# Mutational analysis of a minibinder against pdtaR

The target was the bacterial putative transcriptional regulatory protein pdtaR.

Target sequence: MKRILLVEDDKHLQFLIREELVDEGYEVVIAGDGIEAMSLLQAEDARNPDLIILDIRMPRMDGFETMGHILKSRVDSPIIIHSAFSGYKNHPLTMAADAYVVKSHDFTRLKATVSELLGAKDSVYPALVAQAV

Starting binder sequence: SEEDYTLSEEEKAAARRALERLKNDPELSRKRGVRRLISLLGEALRERRWLMVAEFHRIAVTVLAN

Predicted starting complex, target first:
């Protein structure tokens, strides 16, 4: 069972995204901000996430700081930037991540992106990965 | 606006030092995400895109912090 770390401060969105991903067969761990995400990534006995979904805008630790903590951690999993802003394609945080998905009431794109990145991680045939990016 | 953004010579030098530290740390430079950051910061420095340099450097500072 693949494990997803969802870094999101909006509790209603946390619930909605978790429900969609659990329905797809994923285990979901929620961090409400970058500080909580850092704690989860540094915990010696915590299972590592297979994928990280990161919101850029959070109240206590900004996305740059959170990204740095993720990148230096022992976790080398794909990162999806999940943003309310459609103009963020060339944003430095987006460029440092593996994918960028605009927040929507329709979770089809987010779920497809998660599946593609997790499939690429475990795929025997890397050609499918090149199509995903 | 990005075209109005500048860095001091000290800030440019700090970003270049951070880039070299990332490249020369065998544990960090082996990580896929850090390799991407190295490429992005290096390209931004070569192209003199100073806002991008500042922002990638912010990530690098956290990566390099103990």
């Amino acid at each position: 069972m693949k494990r997803i770390l969802l870094v999101e401060d909006d509790k209603h969105l946390q619930f909605l995204i978790r429900e969609e991903l659990v329905d797809e067969g994923y285990e979901v761990v929620i961090a409400g901000d970058g500080i909580e995400a850092m704690s989860l990534l540094q915990a010696e006995d915590a299972r590592n996430p297979d994928l990280i979904i990161l919101d850029i805008r959070m109240p206590r630790m900004d996305g740059f700081e959170t990204m740095g903590h993720i990148l230096k951690s022992r976790v080398d999993s794909p990162i999806i930037i999940h943003s309310a802003f459609s103009g963020y394609k060339n944003h430095p945080l987006t460029m440092a991540a593996d994918a960028y998905v605009v927040k929507s009431h329709d979770f089809t794109r987010l779920k497809a992106t998660v599946s593609e990145l997790l499939g690429a991680k475990d795929s025997v045939y890397p050609a499918l990965v090149a199509q995903a990016v | 606006s990005e075209e109005d953004y500048t860095l001091s010579e000290e800030e440019k030098a700090a970003a270049r030092r951070a880039l070299e530290r990332l490249k020369n740390d065998p544990e960090l430079s082996r990580k896929r995400g850090v390799r991407r950051l190295i490429s992005l910061l290096g390209e931004a420095l070569r192209e003199r895109r100073w806002l991008m340099v500042a922002e990638f450097h912010r990530i690098a500072v956290t990566v390099l912090a103990n």

Nothing was tested at the bench, so all structures and effects on binding are computed predictions.

## Trial 1: V63A

The calculation disfavored V63A. In helix 4 of the binder, V63 had rested against target G68 and K72, whereas alanine reached only G68. Binder L28 and T62 also lost contacts with K72, although the binder's G33 backbone gained a hydrogen bond to target D76. The shorter side chain probably left this patch underfilled, and the starting design remained the parent.

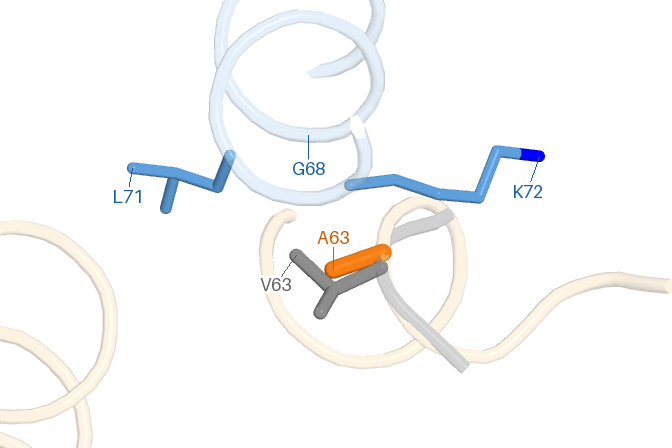
V63A beside target G68, L71 and K72, with the old side chain in gray, the new one in orange and target residues in blue. Only one of the repeated predictions is pictured each time, with dashes for its possible hydrogen bonds; the discussion ignores those that don't recur across predictions.

## Trial 2: V34F

V34F was predicted to be severely damaging. V34, in binder helix 3, had lain against target L71, but with phenylalanine no reliable complex could be modelled. The aromatic ring may have been too large for a space that suited valine. The mutation was dropped.

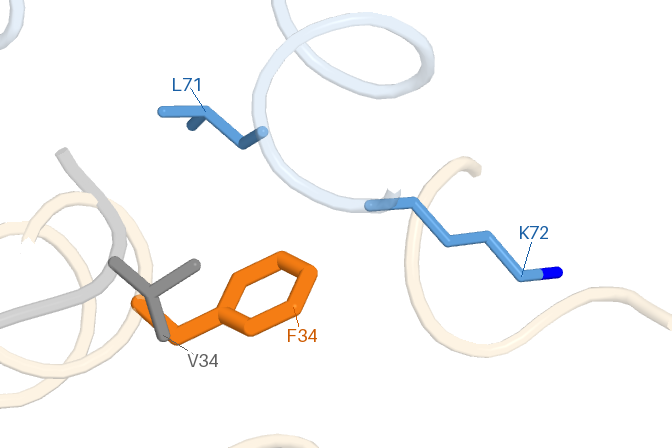
V34F with target L71 and K72.

## Trial 3: T62V

T62V was favored by the calculation and became the parent. In binder helix 4, valine kept threonine's contacts with target E65, G68 and H69. The backbone hydrogen bond from this position to target K72 disappeared, while binder K31 gained one to the K72 backbone. Replacing a hydroxyl with a methyl group preserves the branched shape, and probably made this side chain easier to bury against the target helix.

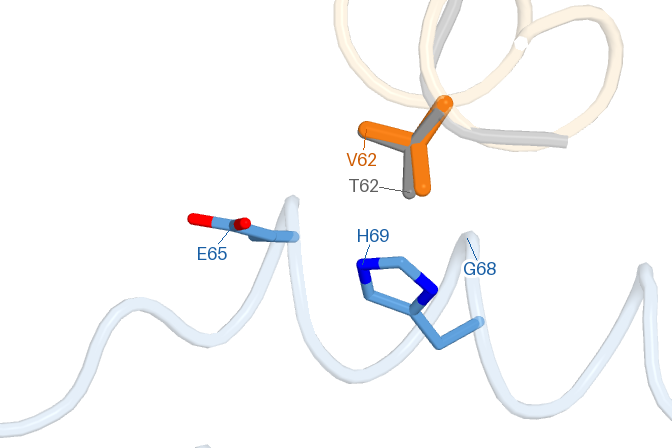
T62V with target E65, G68 and H69.

## Trial 4: V34N/L40M

The calculation strongly disfavored V34N/L40M, and neither mutation was kept. Both lay in binder helix 3, where V34 had contacted target L71 and L40 had covered target M95 and A96. The double mutant had no dependable binding geometry. Asparagine brought a polar group to a hydrophobic contact and methionine altered the shape of another, but this trial could not separate their effects.

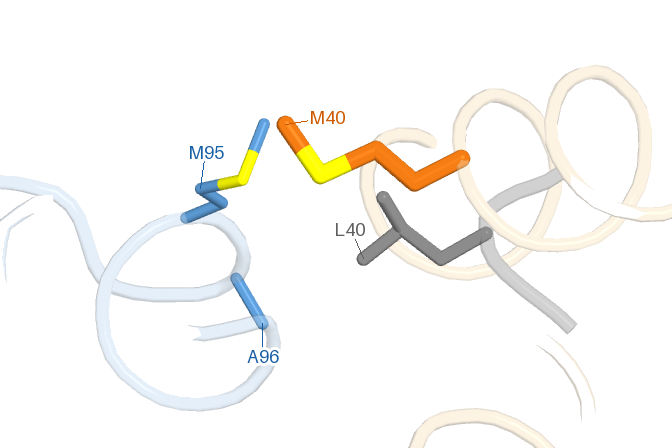
L40M, one of the two mutations, with target M95 and A96.

## Trial 5: T6E

T6E was predicted to be tolerated, with no clear gain. Neither threonine nor glutamate at this binder loop position made a persistent contact with the target, which probably explains why the added charge mattered little. The parent was unchanged.

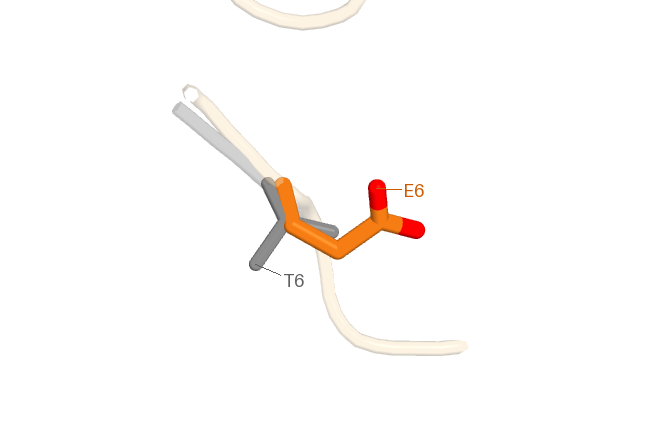
T6E, with no target residue near enough to be drawn.

## Trial 6: R48E

The calculation was indifferent to R48E. This binder loop residue stayed clear of the target before and after the mutation, so even a charge reversal had no direct partner to affect. R48 was retained.

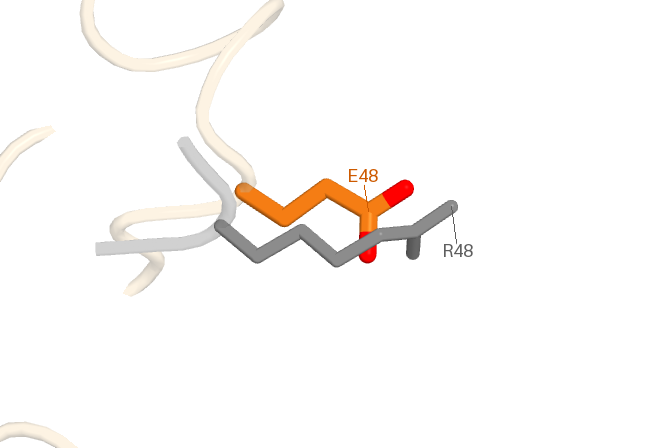
R48E, with no target residue close enough to appear.

## Trial 7: G33N

G33N was predicted to be advantageous and was carried forward. The glycine in binder helix 3 had only grazed target L71 and D76. Asparagine settled against L71, hydrogen-bonded to D76 through both its backbone and its side chain, and bonded to the target S77 backbone.

Binder K31 shifted too, exchanging its hydrogen bond to the target K72 backbone for bonds to the L71 and V75 backbones and a contact with D76. A compact amide, able to donate and accept hydrogen bonds, appeared well suited to the junction of the target's helix and loop.

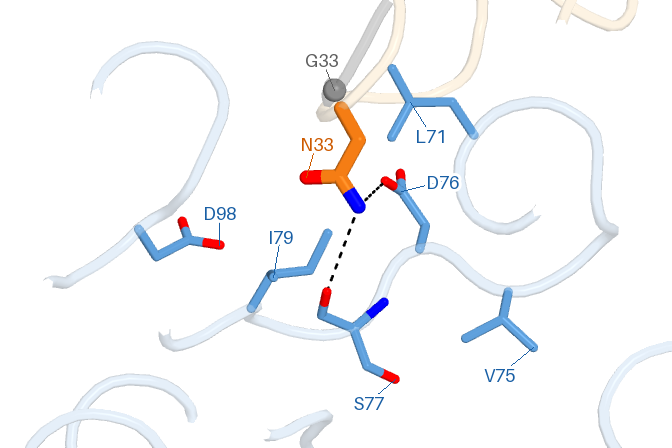
G33N with target L71, V75, D76, S77, I79 and D98.

## Trial 8: L51K

For L51K, the predicted effect was neutral. Although position 51 belonged to binder helix 4, neither leucine nor lysine there engaged the target consistently. The new parent, carrying T62V/G33N, stayed in place.

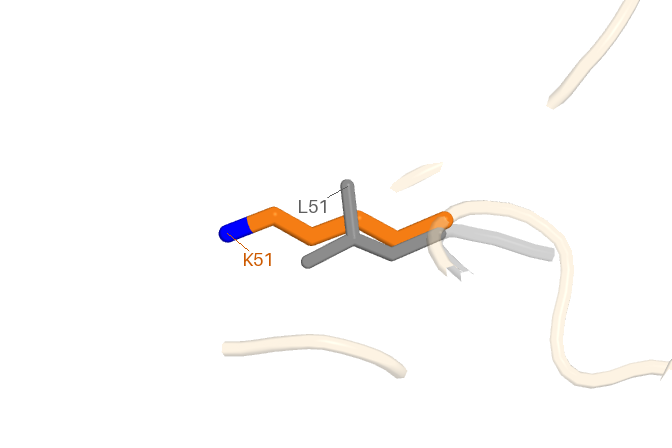
L51K, with no target residue within drawing range.

## Trial 9: K31E

K31E was disfavored by the calculation and was not adopted. From a binder loop, K31 had hydrogen-bonded to the backbones of target L71, S73 and V75 and leaned against D76. Glutamate lost these bonds, contacted target R74 and placed its negative charge near that of D76. Binder N33 also lost both hydrogen bonds to D76.

Binder E27 and L28 gained contacts with R74, including a salt bridge from E27, but these did not compensate. Charge repulsion and the loss of a hydrogen-bond donor were plausible causes.

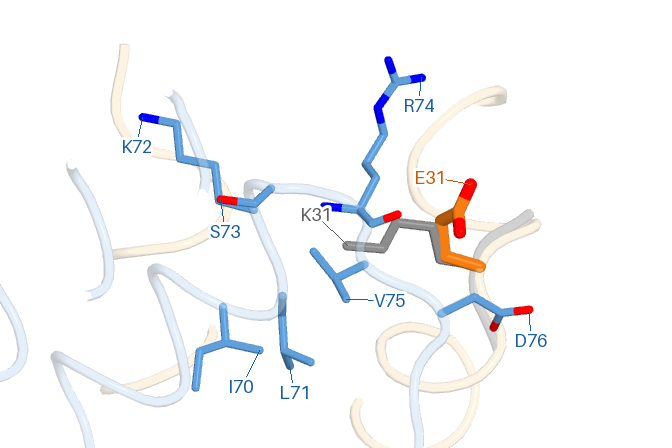
K31E with the target segment from I70 to D76.

## Trial 10: K31N

The calculation tolerated K31N without favoring it, so the parent kept its lysine. In place of lysine's contacts, asparagine hydrogen-bonded to the backbones of target R74 and V75, lay against R74 and formed a hydrogen bond to D76. Binder E27 gained a salt bridge to R74, while binder L28 and R32 gained contacts with R74 and D76, respectively.

Binder N33 again lost its bonds to D76, so that loss alone was unlikely to explain the K31E result. Position 31 seemed to need a hydrogen-bond donor without negative charge, though not necessarily a positive one.

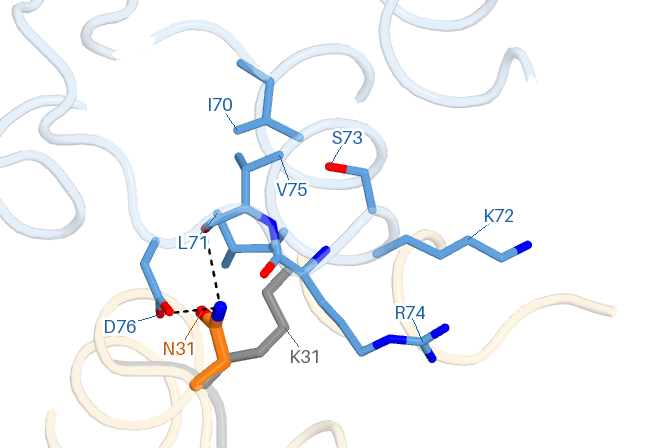
K31N with target residues I70 through D76.

## Trial 11: T6E

T6E, now made in the parent containing N33, was again predicted to be tolerated. The binder loop position still had no lasting contact with the target as either residue, and the mutation was left out.

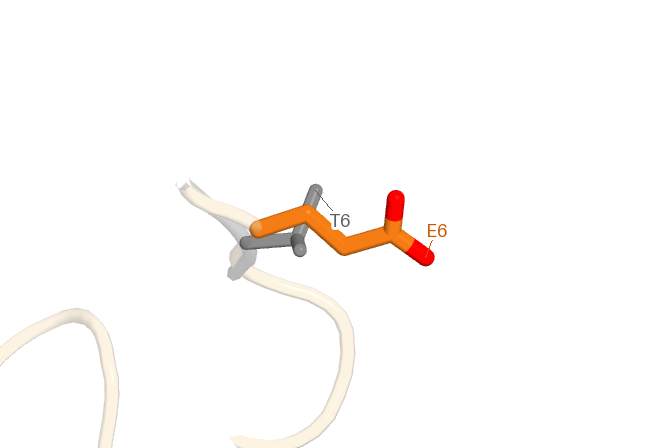
T6E, with no target residue nearby to draw.

## Trial 12: L40M

On its own, L40M was predicted to be highly damaging and was discarded. Methionine in binder helix 3 touched the same target residues as leucine, M95 and A96, so the contacts did not explain the penalty. The branched, less flexible leucine may simply have fitted better. L40M might therefore have been enough to account for trial 4, leaving the effect of V34N unresolved.

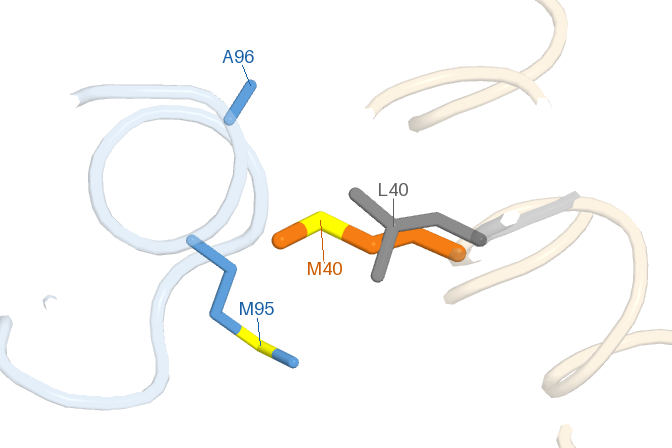
L40M with target M95 and A96.

## Trial 13: R36F

R36F was heavily disfavored by the calculation. From binder helix 3, R36 had formed a salt bridge with target D98, hydrogen-bonded to the A96 backbone and lain along A96 and A97. No credible bound arrangement emerged with phenylalanine. Its ring can supply neither the charge nor the hydrogen bond, which probably accounted for the result, and R36 was kept.

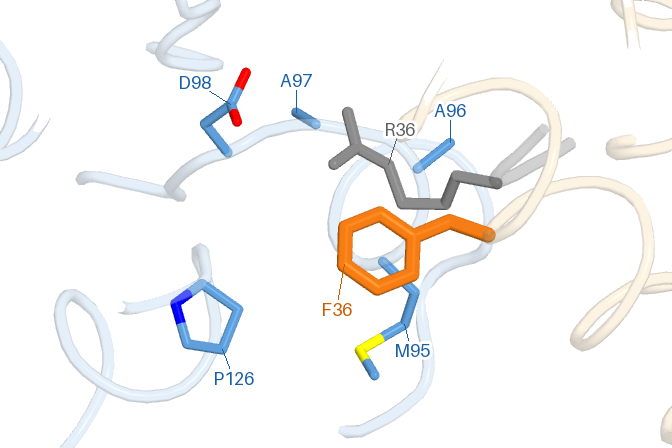
R36F with target M95, A96, A97, D98 and P126.

## Trial 14: L37Y/R58Y

The prediction for L37Y/R58Y was one of severe damage, and the parent stood. L37 in binder helix 3 had contacted target L71, while R58 in binder helix 4 had paired with target D62 and rested against F64. The mutant could not be placed on the target with confidence. Crowding near L71 and loss of the salt bridge were both possible causes, but neither mutation was examined alone.

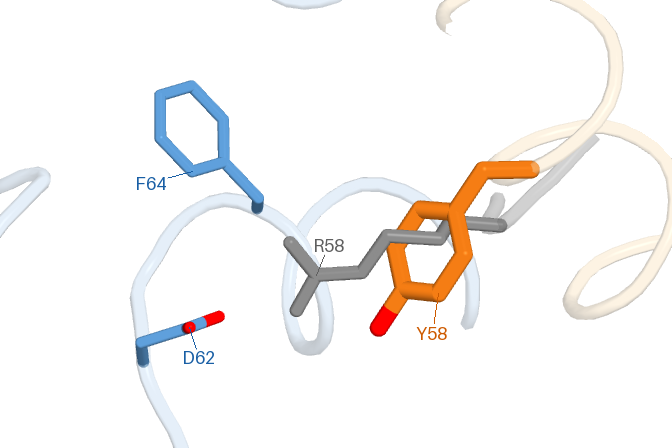
R58Y, one of the two mutations, with target D62 and F64.

## Trial 15: N33Y

The calculation sharply disfavored N33Y, so asparagine was retained. Binder N33 had contacted target L71 and hydrogen-bonded to D76 and the S77 backbone, whereas the tyrosine variant gave no trustworthy complex. Since both glycine and asparagine had been accommodated, the ring was probably too bulky for this site.

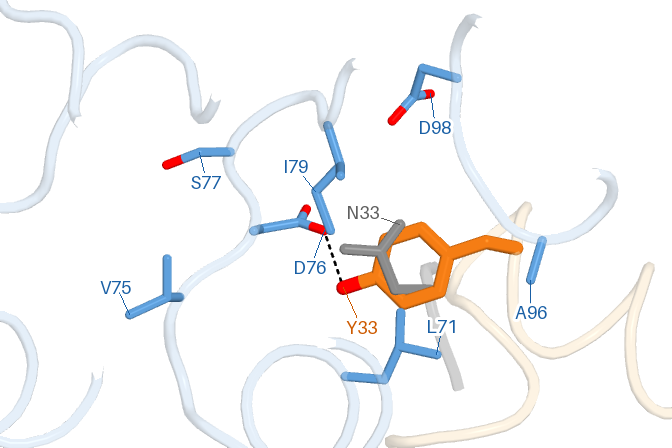
N33Y with target L71, V75, D76, S77, I79, A96 and D98.

## Trial 16: K31N/E55Q

K31N/E55Q was predicted to be advantageous, and both mutations were kept. The binder loop rearranged as in trial 10: N31 bonded to target D76 and the R74 and V75 backbones, binder E27, L28 and R32 gained the same contacts, and binder N33 lost its bonds to D76. In binder helix 4, Q55 lay against target F64 and P92, just as E55 had.

Because K31N alone had been neutral in the same parent, the gain pointed to E55Q, either by itself or together with N31. Its unchanged contacts offered no explanation, but an uncharged amide may be easier than a carboxylate to bury beside these nonpolar residues.

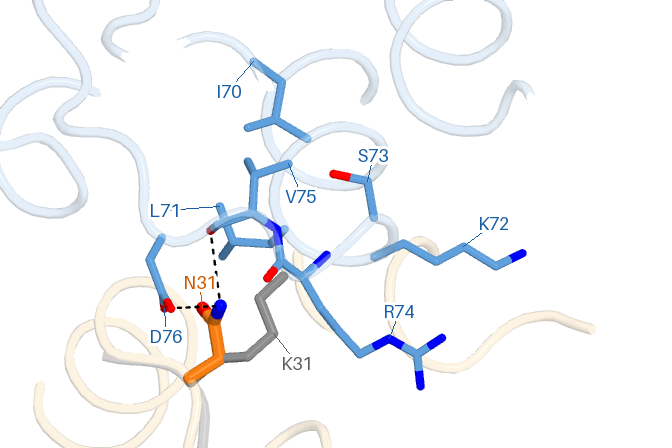
K31N, one of the two mutations, with target I70 through D76.

## The final design and what the target favors

The best design carried K31N/G33N/E55Q/T62V. The calculation strongly favored it over the starting design and modelled its interface with confidence.

Final binder sequence: SEEDYTLSEEEKAAARRALERLKNDPELSRNRNVRRLISLLGEALRERRWLMVAQFHRIAVVVLAN

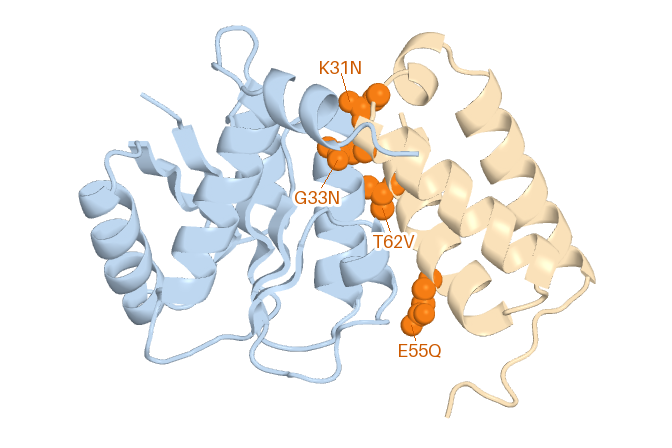
The final complex, with the target in pale blue, the binder in pale orange and side chains that differ from the start as orange spheres.

The predictions favored a closely fitted, mostly hydrophobic center. Binder V34, L37 and V63 met target L71, L40 covered target M95 and A96, and F56 and I59 lay against target P92/M95 and F64/M67, respectively. Valine was preferred to threonine at binder position 62, facing target E65, G68 and H69, and neutral glutamine appeared to suit position 55. Size and shape seemed critical, since alanine at 63, phenylalanine at 34 and methionine at 40 were all disfavored.

Along the target loop from R74 to S77, the predictions favored hydrogen-bond donors on the binder: asparagine at 33 and either asparagine or lysine at 31. Salt bridges completed the modelled interface, from binder R32 and R36 to target D98 and from binder E27 to target R74. The calculations argued against a negative charge at binder position 31, near target D76, and against aromatic rings at 33 and 36. Mutations at binder positions 6, 48 and 51, which lacked stable contact with the target, offered no predicted benefit.